Designing a minibinder against an alphaproteobacterial nucleotidyltransferase family protein

The target was a nucleotidyltransferase family protein from Alphaproteobacteria, possibly just one domain of it. Its site was a largely hydrophobic surface of helices, strands and loops, with a few charged residues.

Target sequence: MPDCWLVAGCLAQTVWNDAFGVPATHGISDIDLVYFDGEDLSAETEAGHATRVRALFADLGLWIDVKNEARVHLWYAEKFGTALERYVSTEDAITTFPTTSTAVGVQPRAGELHVFAPYGLSDLLGMIVRPNKKQITQAVYEAKVKKWQARWPGLRIVAW

Starting binder: QDDDDEESSKQTLRLLRIIVKQMRKGGGSFAIRMFLLALIALVDDVEDAIEALKKFIRRLEQKVDDDDDDDDDDDDDDDDDDDDDRYLRRQ

Computed backbone of the complex, before any changes:
């Protein structure tokens, strides 16, 4: 899986669990892996990667979601009702994630963790959830926030 | 000026310190497995991914130890001896 990043909710939730003094795994049910393969846009290859990764971590008890960001434009409109301009990299896709606190990725490179945070880390480290309106709707944002508030009531939510 | 770059670097380090802290408190295996997923996706070799992650954690912990006053030192988790699953893993 070329240009693969661990992204989004699980990173933010790890920070929230630390800040609110709850167990490290509290409220974490999903792991999001994203990659960018512009040479193989097939759903079968994407599913094969997901199957392989899920088999390796079957005892984790978490749902591991694997997406090739190079193919998201092929299915996004059907699922979310709005057209999507194709991404040009995994980092490009991360810039469209629903909130400034979850538009964050980590990638291991040469013995170090590289962090990509196009909107900075101030909101994440400050327990602030702020909408990123680049590609999502108010309804999508509000649904995510409602779920998060139930599990982390101390989050500071910025209205749409 | 260097204020924005210095602040961004401090925030990145703070995020990574929180991740490492939660890796150790969450029973170790959960947080390590989250980051192994990213490594495996890049390298396609589980052993190399595990070694790279272990090196990174050791480097980061050595930098963090300069700031004592983190929490008390409870060296009771002795974790680790069987990371190779020489034995206790499969049985």
């Amino acid at each position: 899986m070329p240009d693969c990043w661990l992204v989004a909710g699980c990173l933010a939730q790890t920070v929230w669990n630390d800040a609110f003094g709850v167990p490290a795994t509290h409220g974490i049910s999903d792991i999001d892996l994203v990659y960018f393969d512009g040479e193989d846009l097939s759903a079968e290859t994407e599913a094969g990667h997901a199957t392989r990764v899920r088999a390796l971590f079957a005892d984790l008890g978490l749902w591991i979601d694997v997406k090739n960001e190079a193919r998201v434009h092929l299915w996004y409109a059907e699922k979310f009702g709005t057209a999507l301009e194709r991404y040009v990299s995994t980092e490009d896709a991360i810039t469209t994630f629903p909130t400034t606190s979850t538009a964050v990725g980590v990638q291991p490179r040469a013995g170090e963790l590289h962090v990509f945070a196009p909107y900075g880390l101030s909101d994440l480290l400050g327990m602030i959830v702020r909408p990123n309106k680049k590609q999502i709707t108010q309804a999508v944002y509000e649904a995510k926030v409602k779920k998060w508030q139930a599990r982390w009531p101390g989050l500071r939510i910025v209205a749409w | 000026q260097d204020d924005d770059d210095e602040e961004s670097s401090k925030q990145t380090l703070r995020l990574l310190r929180i991740i490492v802290k939660q890796m150790r408190k969450g029973g170790g295996s959960f947080a390590i497995r989250m980051f192994l997923l990213a490594l495996i996706a890049l390298v396609d070799d589980v052993e190399d991914a595990i070694e790279a992650l272990k090196k990174f954690i050791r480097r980061l912990e050595q930098k963090v130890d300069d700031d004592d006053d983190d929490d008390d030192d409870d060296d009771d988790d002795d974790d680790d001896d069987d990371d190779d699953d020489r034995y206790l893993r499969r049985q």

All structures and effects on binding here came from prediction, so they are plausible estimates rather than measurements. The 91-residue binder met the site mainly through its first two helices, with some help from the third. Each variant was built on the best design so far, the incumbent, and compared with it. Substitutions were always in the binder.

1. With alanine in place of Leu37 and leucine in place of Ala38, both in helix 2, computed binding stayed about level. Position 37 gave up target Ile31, Leu33, Phe57 and Ile64, while position 38 added target Leu6 to its contact with Pro108. The pose shifted, and hydrophobic loss and gain may have cancelled. The starting design remained the incumbent.

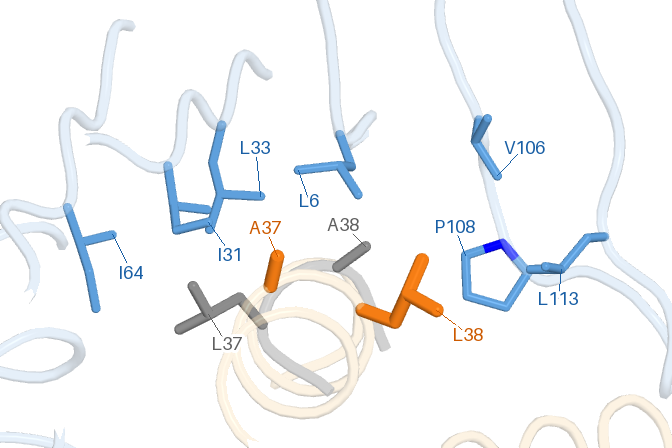
Alanine for Leu37 and leucine for Ala38 near target Leu6, Leu33 and Pro108, with old side chains gray, new ones orange and target residues blue. Only one of the repeated predictions is pictured each time, with dashes for its possible hydrogen bonds; the text counts only contacts that most of the models share.

2. Leucine in place of Phe30 and glycine in place of Ala41, both in helix 2, were predicted to bind better. Phe30 had touched target Thr25, Ile28 and Leu62, whereas leucine kept only Thr25. Ala41 had rested on target Cys4, while glycine merely grazed Met1 and Cys4. Smaller residues perhaps let the helix reseat, since the pose moved and binder Met34 reached target Leu6. Both were carried forward.

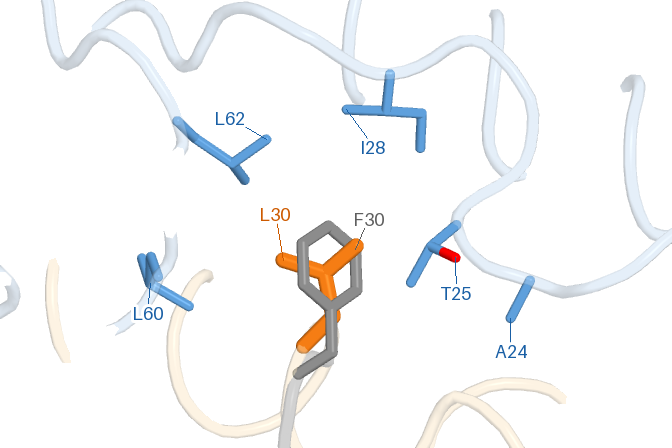
Leucine for Phe30 beside target Thr25, Ile28 and Leu62.

3. Computed binding fell sharply with methionine in place of Thr12 and alanine in place of Ile18, both in helix 1. Thr12 had lain against target Val115, and Ile18 against target Val15 and Asp18. No reliable pose emerged, so crowding by methionine and a gap left by alanine were only guesses. Both were discarded.

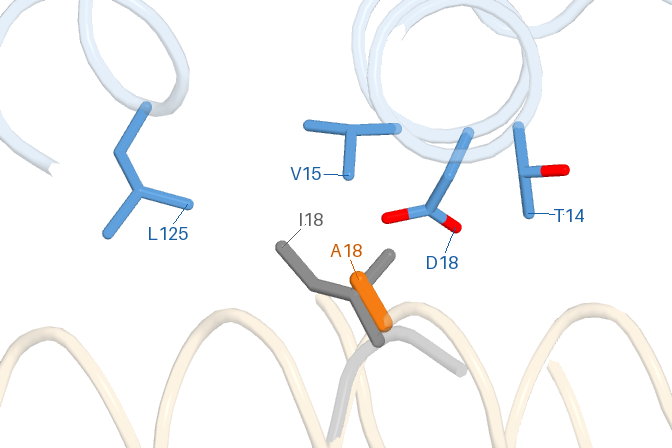
Alanine for Ile18 near target Val15 and Asp18.

4. Glutamate in place of Leu30, with valine in place of Leu36, was predicted to bind worse and was dropped. These helix 2 leucines had touched target Thr25 and Phe57, respectively. Charge may have suited the largely nonpolar surroundings poorly, and valine is shorter and less comfortable in helices, but the pose was too uncertain to check either idea.

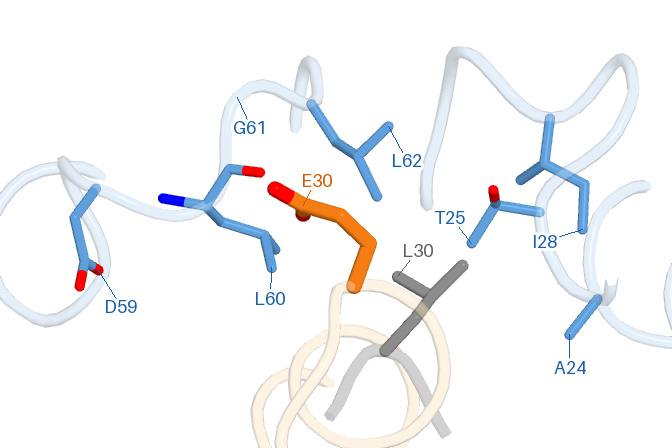
Glutamate for Leu30 near target Thr25, Ile28 and Leu60.

5. Isoleucine in place of Leu39, in helix 2, left computed binding essentially unchanged. Both isomers rested on target Pro108, suggesting that this contact tolerated either branching pattern. The pose shifted, and binder Arg90 gained a salt bridge to target Glu69 and contact with Phe97, without evident benefit. Leucine stayed.

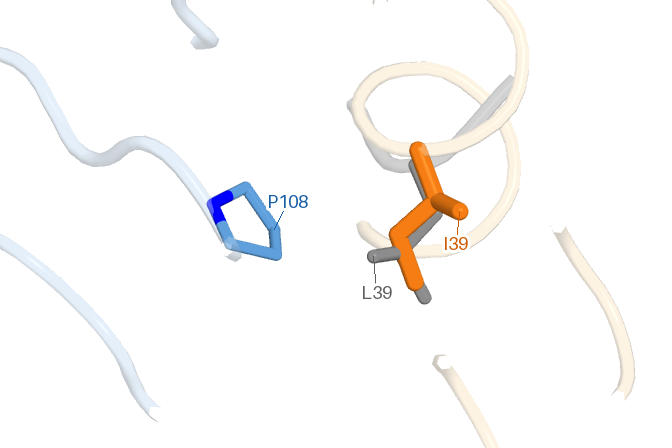
Isoleucine for Leu39 beside target Pro108.

6. With valine in place of Gln11 and tyrosine in place of Gln22, both in helix 1, computed binding went down. Gln11 had touched target Leu121 and Leu125 and hydrogen-bonded to Ser122, a bond valine's side chain cannot make. Gln22 had met target Thr14 and Asp18, where a ring might have been too bulky. The variant had no dependable pose, and neither substitution was kept.

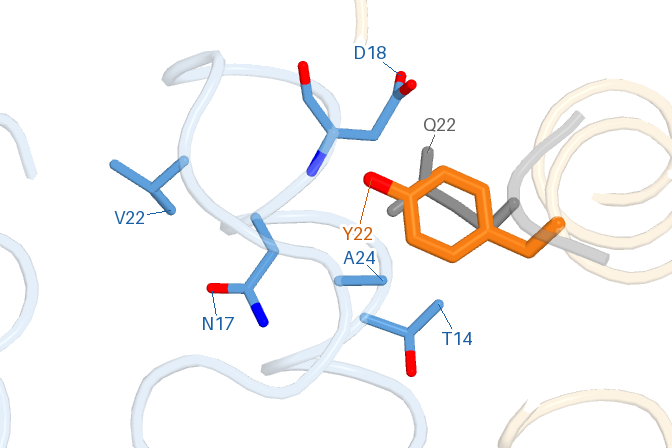
Tyrosine for Gln22 near target Thr14 and Asp18.

7. Asparagine in place of Ile18 in helix 1, plus tyrosine in place of Arg33 in helix 2, was predicted to bind far worse. Ile18 had covered target Val15 and Asp18. Arg33 had lain along target Phe57 and Leu60 and formed a salt bridge with Asp59. The new pose was unresolved, but this second steep loss involving Ile18 hinted that a sizeable hydrophobe mattered there. The incumbent stood.

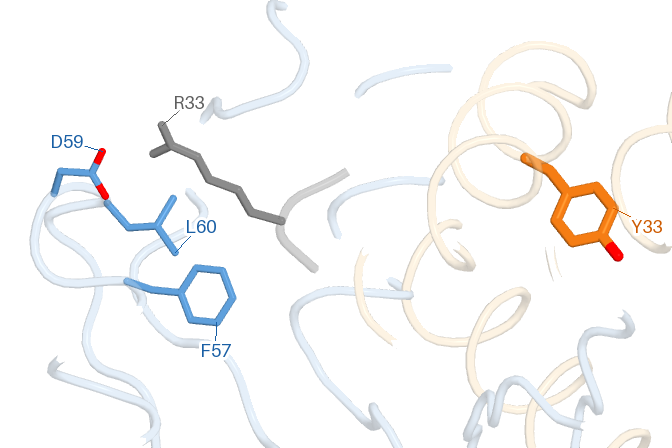
Tyrosine for Arg33, overlaid on the earlier pose, near target Phe57, Asp59 and Leu60.

8. Computed binding went up with methionine in place of Leu42 in helix 2 and leucine in place of Phe56 in helix 3. Position 42 kept target Cys4 and traded Pro108 for Gln107. Position 56 kept target Glu112 and Leu113 and added Pro108. As the pose shifted, binder Asp44 gained a backbone hydrogen bond with target Arg52, and binder Leu15 left target Val115. Flexible aliphatic chains may have fitted better around the proline, though neither could be credited alone. This became the incumbent.

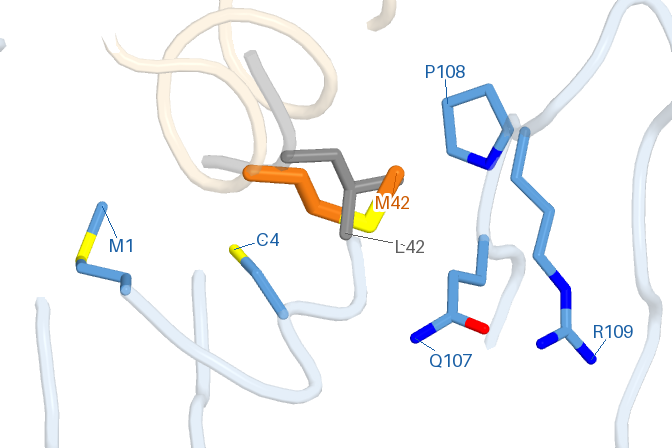
Methionine for Leu42 near target Cys4, Gln107 and Pro108.

9. Valine in place of Leu60, in helix 3, was predicted to bind worse. Leucine had just brushed target Leu113, and valine, probably too short, made no lasting contact. In the altered pose, binder Leu16 and Gln22 reached target Val115 and Ala24, respectively, but binder Asp44 lost its bond to target Arg52 and binder Arg59 left target Gly111. Leucine was retained.

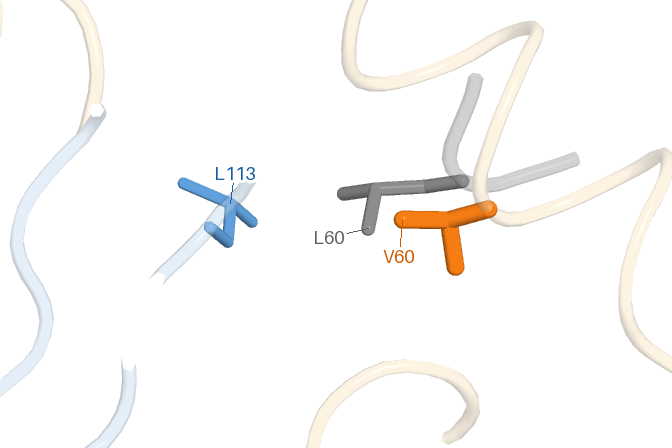
Valine for binder Leu60 near target Leu113.

10. Isoleucine in place of both Leu36 in helix 2 and Leu60 in helix 3 made little difference to computed binding. Ile36 still touched target Phe57, and Ile60 sat more firmly on target Leu113, consistent with valine having lacked reach. However, the pose moved, parting binder Met42 from target Cys4 and breaking binder Asp44's bond to target Arg52. Neither was adopted.

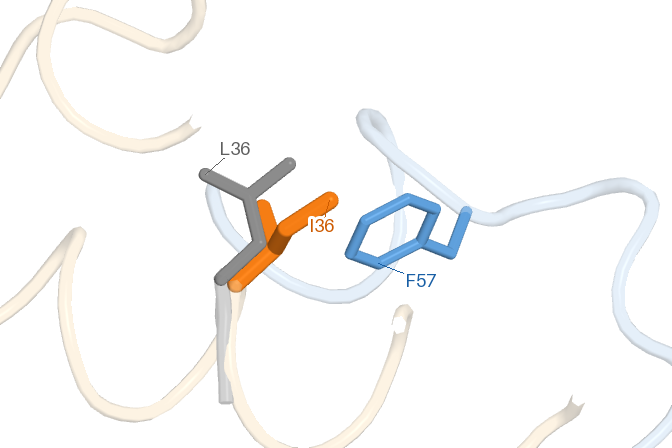
Isoleucine for Leu36 beside target Phe57.

11. Glutamate in place of Leu15, in helix 1, sent computed binding steeply down. Leucine had sat against target Leu121, in a nonpolar patch where a carboxylate would presumably lose its water without finding a partner. No trustworthy pose remained, but this single substitution tied the loss directly to position 15. It was discarded.

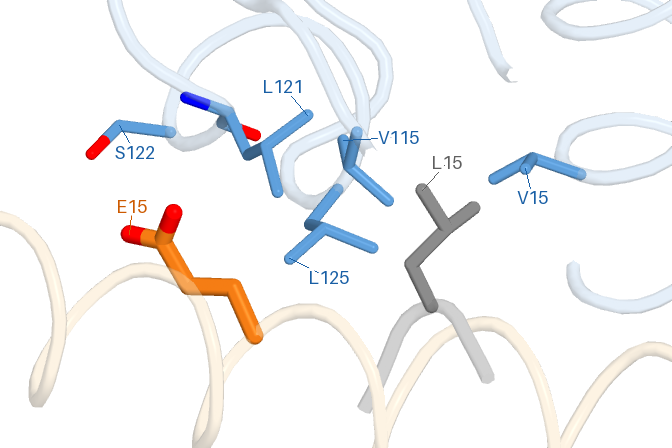
Glutamate for Leu15, overlaid on the earlier pose, near target Val115, Leu121 and Leu125.

12. A variant with alanine in place of Arg33 and phenylalanine in place of Met42, both in helix 2, was predicted to bind worse. Alanine lost target Phe57 and the Asp59 salt bridge, only skimming target Leu60. Phenylalanine kept target Gln107 and traded Cys4 for Pro108. Helix 2 seemed to loosen as the pose shifted, also losing target Met1, Val53 and Val106. New polar contacts from the binder's tail to target Asp30 and Lys144 apparently did not compensate, and the incumbent held.

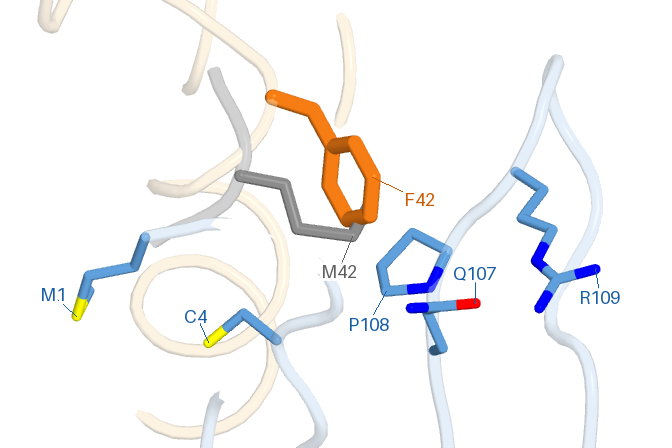
Phenylalanine for Met42 near target Cys4, Gln107 and Pro108.

13. Computed binding barely moved with leucine in place of Asp85, in the binder's acidic tail. Neither residue touched the target consistently, which probably explained the indifference, although binder Leu15 regained target Val115. Aspartate stayed.

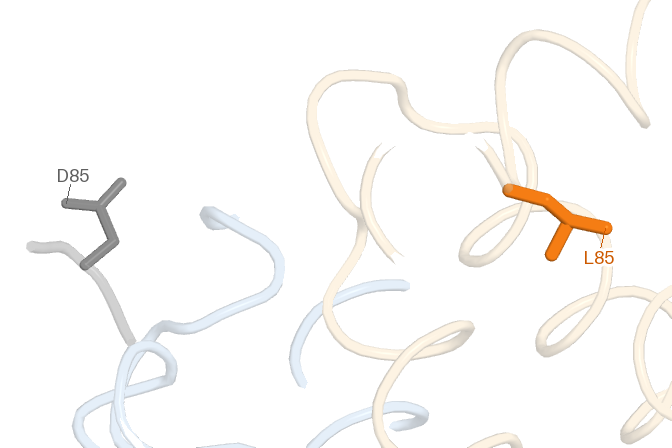
Leucine for Asp85, with the old binder overlaid on the new pose and no target residue close enough to draw.

14. Proline in place of Arg33 and threonine in place of Ile40, both in helix 2, lowered computed binding. Proline kept target Leu60 but lost Phe57 and the Asp59 salt bridge. Ile40 had covered target Leu56 and Phe57, whereas threonine only grazed target Met1, Leu33 and Val53. The pose moved, and binder residues 37, 38 and 42 also shed contacts. Helix distortion by proline or lost hydrophobic cover could have been responsible. Both were dropped.

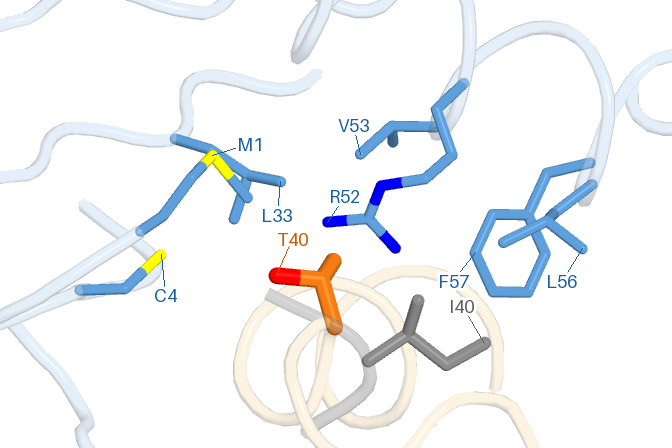
Threonine for Ile40 near target Val53, Leu56 and Phe57.

15. Alanine in place of Leu37, this time alone, was predicted to bind better. Leucine had reached from helix 2 to target Ile31, Leu33, Val53, Phe57 and Ile64, and alanine kept only Phe57. Those losses did not explain the gain. Perhaps leucine had been a tight fit, since binder Leu30 now reached target Leu60 and binder Met42 reached target Pro108. Ala37 joined the incumbent.

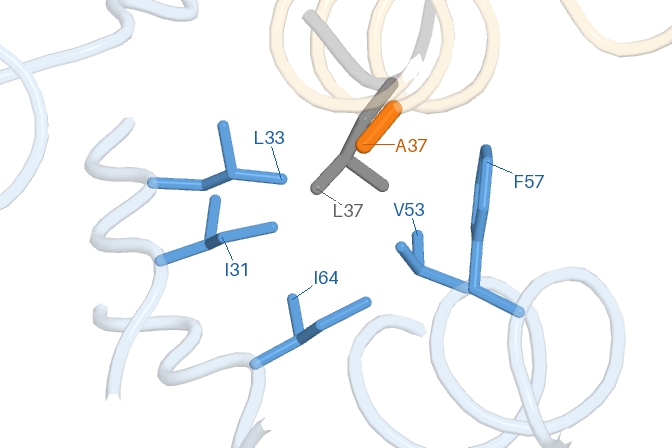
Alanine for Leu37 near target Ile31, Leu33, Phe57 and Ile64.

16. With isoleucine in place of Arg14 in helix 1 and methionine in place of Leu30 in helix 2, computed binding dropped a long way. Isoleucine touched target Leu125, as arginine had. Leu30 by then contacted target Thr25, Ile28, Leu60 and Leu62, but methionine kept only Thr25. The pose shifted and binder Leu60 left target Leu113. Poorer packing was a plausible cause, though losing arginine's charge could also have mattered. Neither was kept.

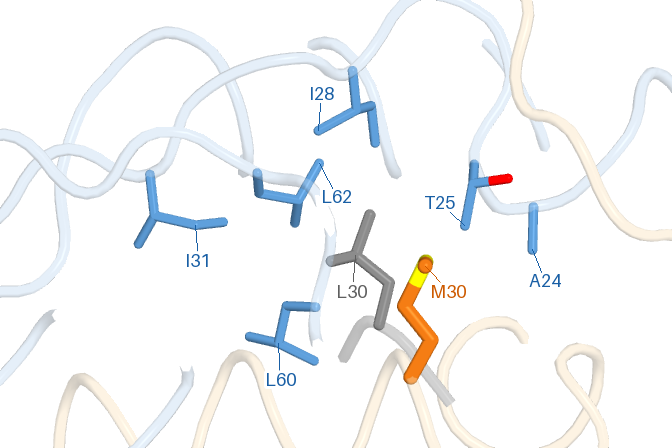
Methionine for Leu30 near target Thr25, Ile28, Leu60 and Leu62.

17. Leucine in place of Ala38, in helix 2, raised computed binding and was carried forward. Alanine had touched only target Pro108, while leucine added Cys4, Trp5, Leu6 and Leu33, apparently filling a hydrophobic hollow. The pose shifted, costing binder Arg33 its salt bridge, binder Leu30 its contact with target Leu60, and binder Met42 its contact with target Cys4. Ala37 with Leu38 had been neutral in variant 1, so the benefit seemingly depended on substitutions adopted in between.

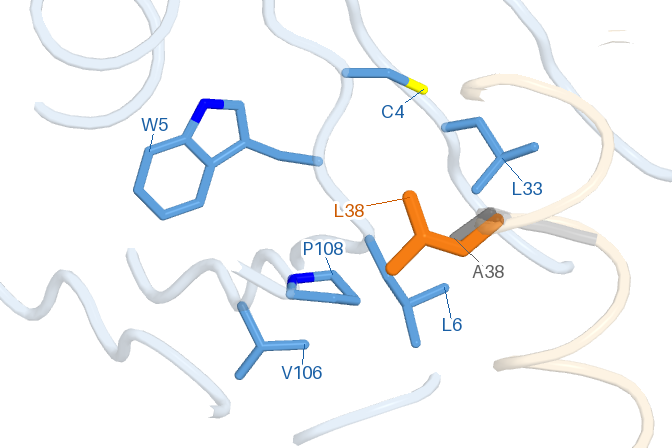
Leucine for Ala38 among target Cys4, Trp5, Leu6, Leu33 and Pro108.

18. Glutamine in place of Asp84, in the tail, was predicted to bind about as well as the incumbent. Neither side chain made a lasting target contact, so removing the charge presumably mattered little. It was not adopted.

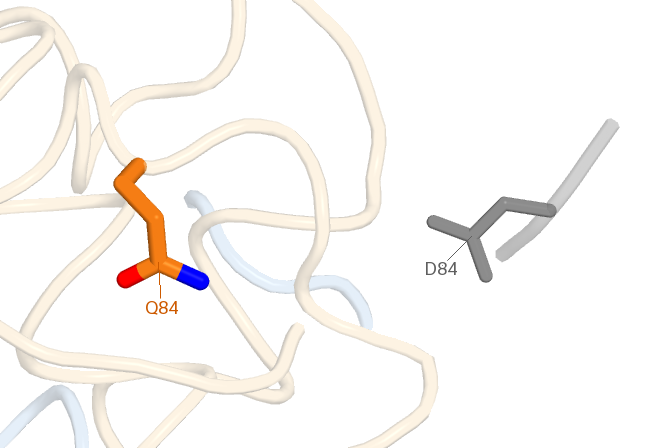
Glutamine for Asp84, with the old binder overlaid on the new pose and no target residue within drawing range.

The best design was variant 17, carrying Leu30, Ala37, Leu38, Gly41, Met42 and Leu56. It was predicted to bind far better than the start, with a confidently modelled interface.

Final binder: QDDDDEESSKQTLRLLRIIVKQMRKGGGSLAIRMFLALLIGMVDDVEDAIEALKKLIRRLEQKVDDDDDDDDDDDDDDDDDDDDDRYLRRQ

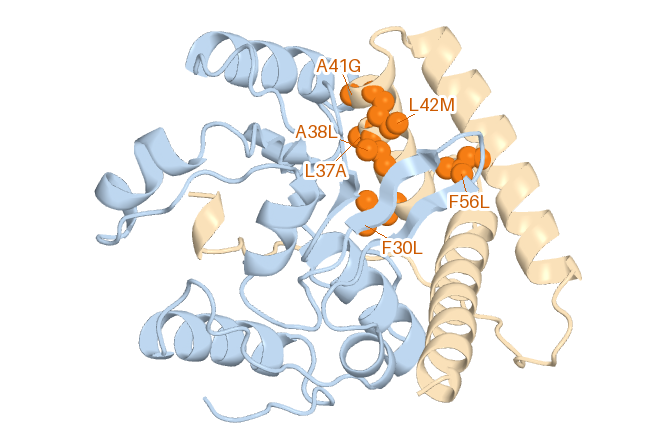
The final complex, with the target pale blue, the binder pale orange and side chains differing from the start as orange spheres.

On binder helix 1, the predictions favored nonpolar Leu15 against target Val115 and Leu121 and, less certainly, Ile18 against target Val15 and Asp18. Polar support remained from binder Gln11 to target Ser122 and from binder Lys21 to target Asp18.

On helix 2, they favored a small residue at 37 beside a leucine at 38 that reached target Trp5, Leu6 and Leu33. Binder Met34 and Phe35, never varied, also covered target Leu6, while binder Arg33, Leu36 and Ile40 lined target Phe57. Leucine at 30, glycine at 41, methionine at 42 and leucine at 56 were favored only in pairs, with Gly41 ending up hydrogen-bonded to the backbone of target Met1. On helix 3, position 60 seemed to need a leucine-sized chain to reach target Leu113.

The predictions argued most clearly against glutamate at binder position 15 and valine at 60. Replacing binder Ile18, Leu30 or Arg33 also went with losses, though always alongside another substitution, and tail substitutions offered nothing. Overall, they favored well-fitted aliphatic side chains over sheer bulk.